# An antibody Fv against a Neptunomonas phosphohistidine phosphatase

The binder, an antibody Fv, covers an exposed, loop-rich stretch near the N-terminus of a phosphohistidine phosphatase from Neptunomonas, where a tryptophan sits among aspartates and small residues.

Target sequence: MLILMRHGEAGWDASSDRERVLTEAGIAYIDRQITHYQQSLLSIEKIISSSYARAKQTASQVHSIIPEAQWVIDDRWSPDAPLSDAIAALEEHWVDNLLVVTHQPLIGYAVPFLAEGVVHTPEPLLPGQLVVLDLLWPASASAIRLSL

Starting design: VH: DVQLQESGPSLVKPSQTLSLTCSVTGDSISGKFWSWIRKFPGNRLEYMGFVQNPRNLYYNPSLKSRISITRDTSKNQYYLDLNSVTTEDTATYYCANRLLYYWGQGTLVTVSA VL: DIVLTQSPATLSVTPGNSVSLSCRASQSVGSSLHWYQQKSHESPRLLIKYASKSVSGIPSRFSGSGSGTDFTLSINSVETEDFGMYFCQQSIGKLSTFGGGTKLEIK

All structures and binding effects described here are computed by a prediction model, not measured in a laboratory. Numbering is sequential along each chain. Binder residues are marked VH or VL, and unmarked residues belong to the target. Each step mutates the template, meaning the best design so far.

## The VH loops and the VL contact with Trp12

Step 1 combines VH p.Gln52Phe with VL p.Lys94Ser. The glutamine, in CDR-H2, hydrogen-bonds to the Asp17 backbone, and the lysine, in CDR-L3, rests against Trp12. The variant is predicted to bind far more weakly. The model cannot place it reliably, and either the loss of the amide or the shortening of the lysine could be responsible.

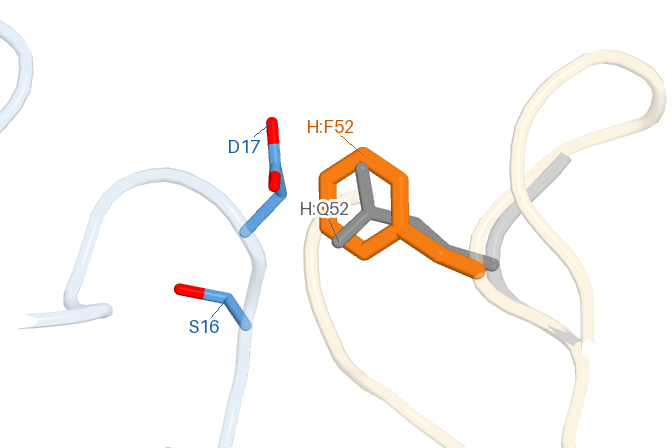
VH p.Gln52Phe overlaid on the template pose near Ser16 and Asp17, with the old side chain gray, the new one orange and target residues blue. The close-ups each come from a single predicted structure, whose polar contacts are dashed; some don't hold up in repeat predictions, and the text doesn't count them.

Step 2 makes VH p.Gln52Ile alone, replacing the same partner of the Asp17 backbone. By the model, this design is much less likely to bind, and its position is uncertain. Isoleucine's side chain cannot hydrogen-bond, so it probably leaves a polar backbone group unsatisfied.

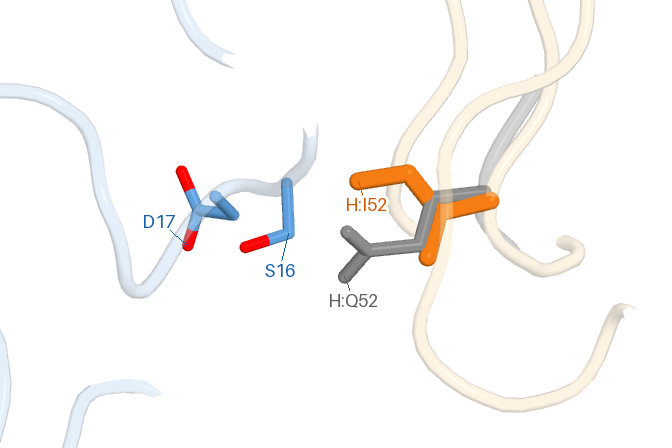
VH p.Gln52Ile overlaid on the template pose beside Ser16 and Asp17.

Step 3, VH p.Arg55Leu, changes the CDR-H2 arginine that forms a salt bridge with Asp80. It comes out far behind in the prediction, with no dependable binding mode. A short, uncharged leucine presumably offers the carboxylate nothing in return.

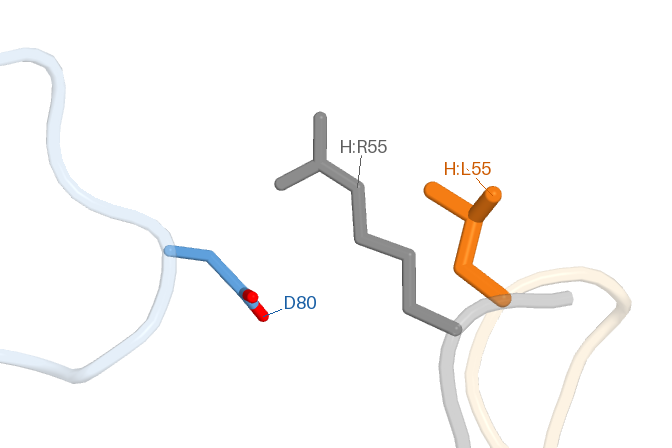
VH p.Arg55Leu with Asp80.

In step 4, VH p.Leu99Phe alters the CDR-H3 residue lying against Asp13 and Ala14. The result is greatly inferior by the score. No clear pose emerges, perhaps because a rigid ring is too bulky for the space beside the target loop.

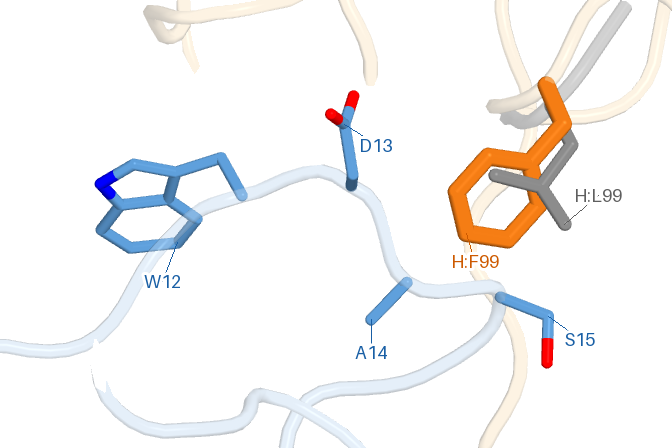
VH p.Leu99Phe overlaid on the template pose near Trp12, Asp13, Ala14 and Ser15.

Step 5 pairs VH p.Gly31Leu, at a CDR-H1 position that only grazes Ser16, with VL p.Lys94Arg, at the Trp12 contact. Predicted binding is much weaker, and the model settles on no arrangement. Replacing glycine may strain the loop, but this step cannot separate the two mutations.

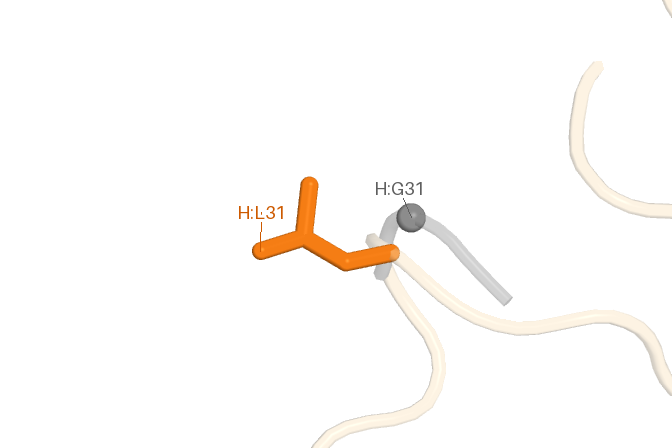
VH p.Gly31Leu overlaid on the template pose, with no target residue near enough to draw.

Step 6 is VH p.Arg98Ser, in CDR-H3, where the arginine hydrogen-bonds to the Trp12 backbone. The prediction puts this variant far behind and yields no trustworthy complex. Serine is polar, but probably too short to reach the same backbone group.

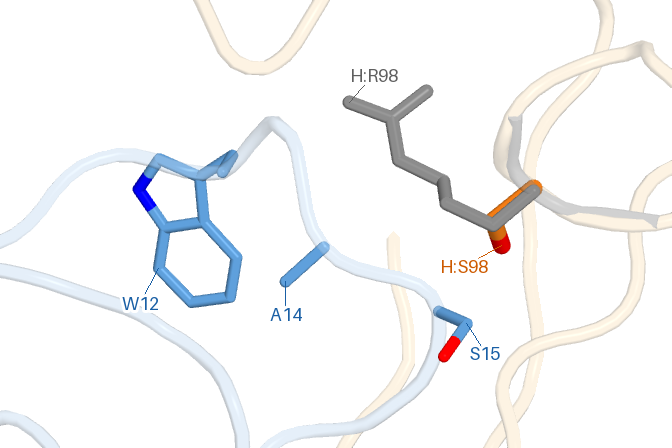
VH p.Arg98Ser overlaid on the template pose near Trp12, Ala14 and Ser15.

Step 7 returns to the Asp17 backbone contact with VH p.Gln52Lys. The design is predicted to bind far more weakly, again without a reliable pose. Lysine can donate hydrogen bonds, but it is longer and charged. Together with the phenylalanine and isoleucine variants, this suggests that the site suits the reach and geometry of a neutral amide.

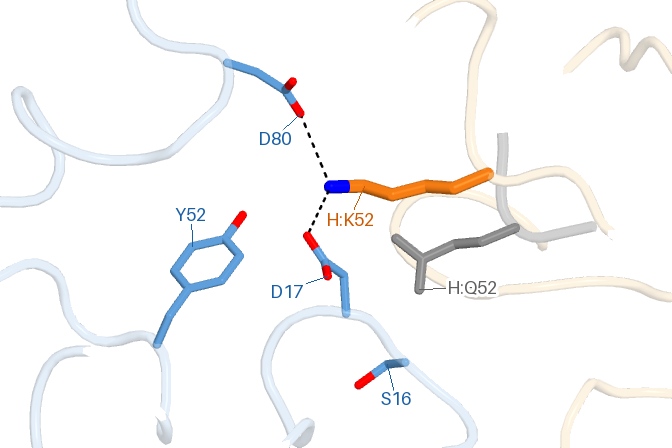
VH p.Gln52Lys with the target's Ser16, Asp17, Tyr52 and Asp80.

## Around Trp12 and Asp13

Step 8, VH p.Phe50Trp, enlarges a CDR-H2 ring that lies against Trp12. Binding becomes much less likely, by the model, and the docking is uncertain. Aromatic character is retained, so the likely difficulty is the size or shape of the indole.

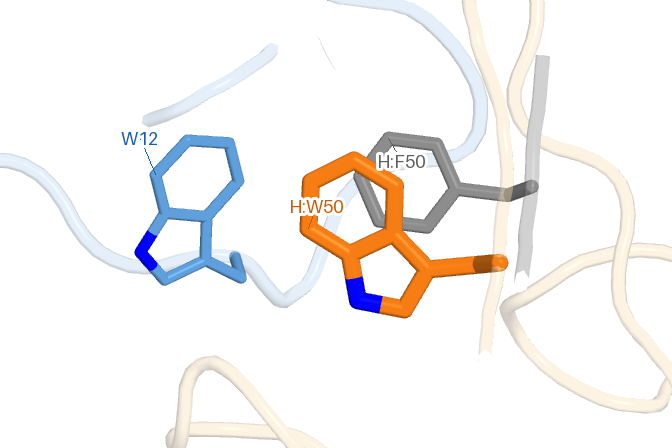
VH p.Phe50Trp beside Trp12.

Step 9 changes the same Trp12 contact with VH p.Phe50Leu and adds VL p.Ser32Thr, at a CDR-L1 serine that hydrogen-bonds to Asp13. The pair is markedly inferior by the score and has no well-defined pose. Leucine lacks a flat face, while threonine's methyl group might crowd the aspartate. Neither effect is isolated.

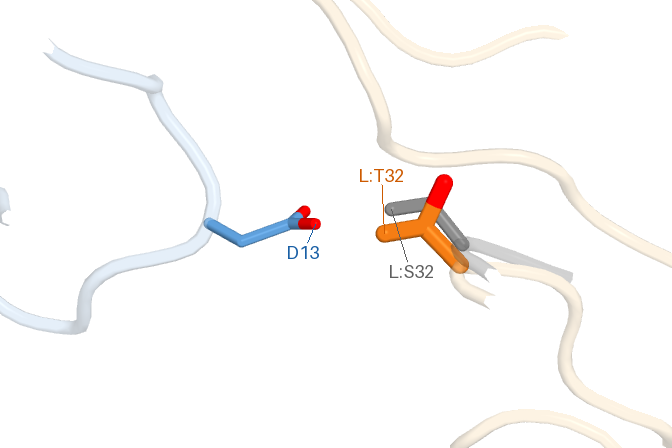
VL p.Ser32Thr overlaid on the template pose beside Asp13.

Step 10 makes two mutations in CDR-L3, VL p.Gly93Ala and VL p.Lys94Arg. The glycine only brushes Trp12, whereas the lysine packs against it. This design is predicted to bind more tightly, and it becomes the template. VL Arg94 keeps the Trp12 contact, and VL Ala93 has no persistent partner on the target. A flat guanidinium group may suit the indole, and alanine may stiffen the loop, but the credit cannot be divided. The same arginine appears in step 5, which casts suspicion on VH Leu31 there without proving it responsible.

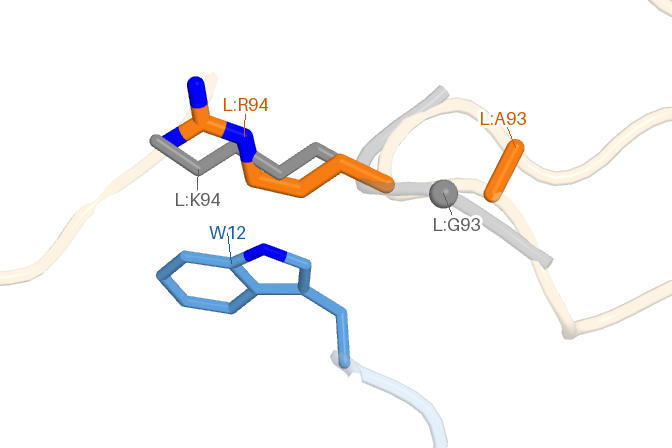
VL p.Lys94Arg and VL p.Gly93Ala near Trp12.

## The VL loops and the edge of the interface

Step 11 introduces VL p.Gly30Glu at a CDR-L1 position with no lasting target contact. It comes out ahead in the prediction and is carried forward. VL Glu30 packs against Thr23 and Glu24 and hydrogen-bonds to the backbone of Glu24 and Ala25, while VL Ile92 also gains contact with Thr23. Backbone NH groups at the start of a helix are good partners for a carboxylate, which may explain the gain. It comes despite the nearby negative charge of Glu24, the loss of hydrogen bonds from VL Tyr50 and VL Ser91 to Asp13, and the loss of VH Leu99's contact with Ser15.

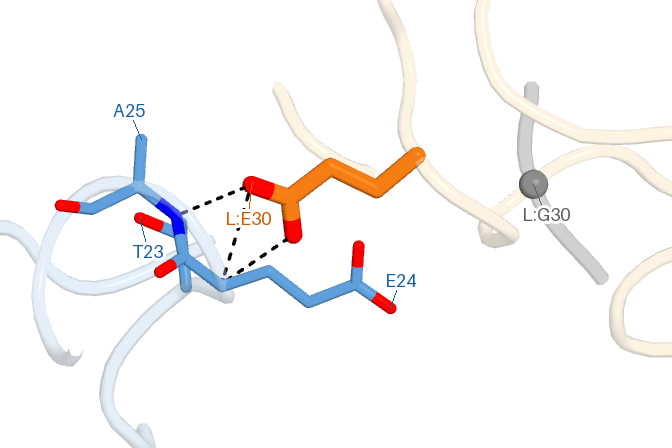
VL p.Gly30Glu with Thr23, Glu24 and Ala25.

Step 12, VL p.Ser96Leu, changes a CDR-L3 residue that has no consistent contact with the target. The model rates the variant much less likely to bind, so the template stands. The leucine finds no partner either. VL Ser91 regains its hydrogen bond to Asp13, but VL Glu30 loses its Thr23 contact and its bonds to the Glu24 and Ala25 backbone. The extra bulk may act indirectly by shifting the VL loops.

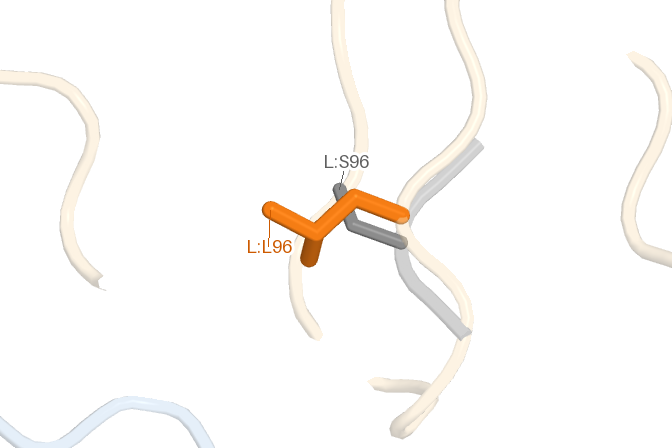
VL p.Ser96Leu, with no target residue close enough to show.

Step 13 combines VL p.Ser91Gly and VL p.Ile92Leu in CDR-L3. The serine packs against Asp13 and shares a main-chain hydrogen bond with it, and the isoleucine makes a similar bond with Trp12 while touching Thr23. The pair is superior by the score and becomes the template. Both main-chain bonds and the Thr23 contact survive. VL His34 now hydrogen-bonds to Asp13, and VH Leu99 touches Ser15 again. Removing the serine side chain may let Asp13 approach the histidine, although the leucine could contribute too.

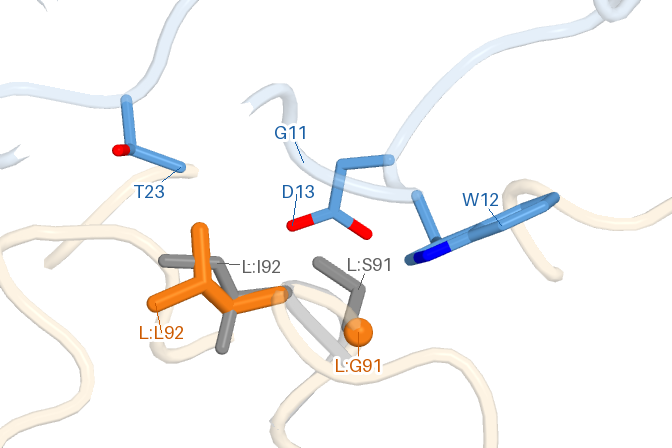
VL p.Ile92Leu and VL p.Ser91Gly with Gly11, Trp12, Asp13 and Thr23.

## The arginines beside Trp12

Step 14 applies VH p.Arg98Lys and VL p.Arg94Tyr. Both arginines lie against Trp12, and VH Arg98 also bonds to its backbone. The variant is predicted to bind far more weakly and is set aside, with no convincing pose. Lysine keeps the charge but lacks the guanidinium geometry, and tyrosine is uncharged and stiffer. Either change could account for the loss.

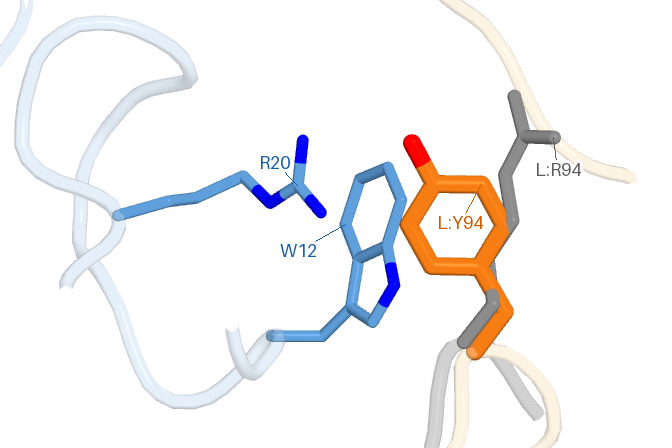
VL p.Arg94Tyr overlaid on the template pose near Trp12 and Arg20.

## What the target asks of a binder

The best design is the template from step 13, carrying VL p.Gly30Glu, p.Ser91Gly, p.Ile92Leu, p.Gly93Ala and p.Lys94Arg, with VH unchanged. It comes out far ahead of the starting design in the prediction, and its interface is modelled with confidence.

Final design: VH: DVQLQESGPSLVKPSQTLSLTCSVTGDSISGKFWSWIRKFPGNRLEYMGFVQNPRNLYYNPSLKSRISITRDTSKNQYYLDLNSVTTEDTATYYCANRLLYYWGQGTLVTVSA VL: DIVLTQSPATLSVTPGNSVSLSCRASQSVESSLHWYQQKSHESPRLLIKYASKSVSGIPSRFSGSGSGTDFTLSINSVETEDFGMYFCQQGLARLSTFGGGTKLEIK

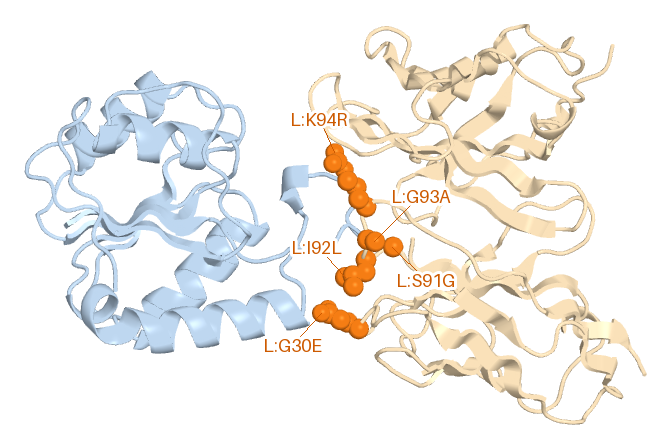
The whole final complex, with the target pale blue, the binder pale orange and side chains that differ from the start as orange spheres.

The predictions favor surrounding Trp12 with the aromatic VH Phe33 and Phe50 and the long, flat-ended VH Arg98 and VL Arg94. Asp13 takes hydrogen bonds from VL Ser32, His34 and Tyr50, with the medium-sized aliphatic VH Leu99 alongside. VL Gly91 and Leu92 hold the target loop through main-chain bonds. Asp17 suits the amides of VH Gln52 and Asn56, and the helix start at Glu24 and Ala25 suits a carboxylate at VL position 30. VH Arg55 appears worth keeping, although its salt bridge to Asp80 is not among the final design's contacts.

The predictions argue against larger side chains at VH positions 50 and 99, hydrophobic or charged replacements for VH Gln52, and shortening VH Arg98. They also disfavor leucine at VL position 96, even though that position makes no steady contact with the target.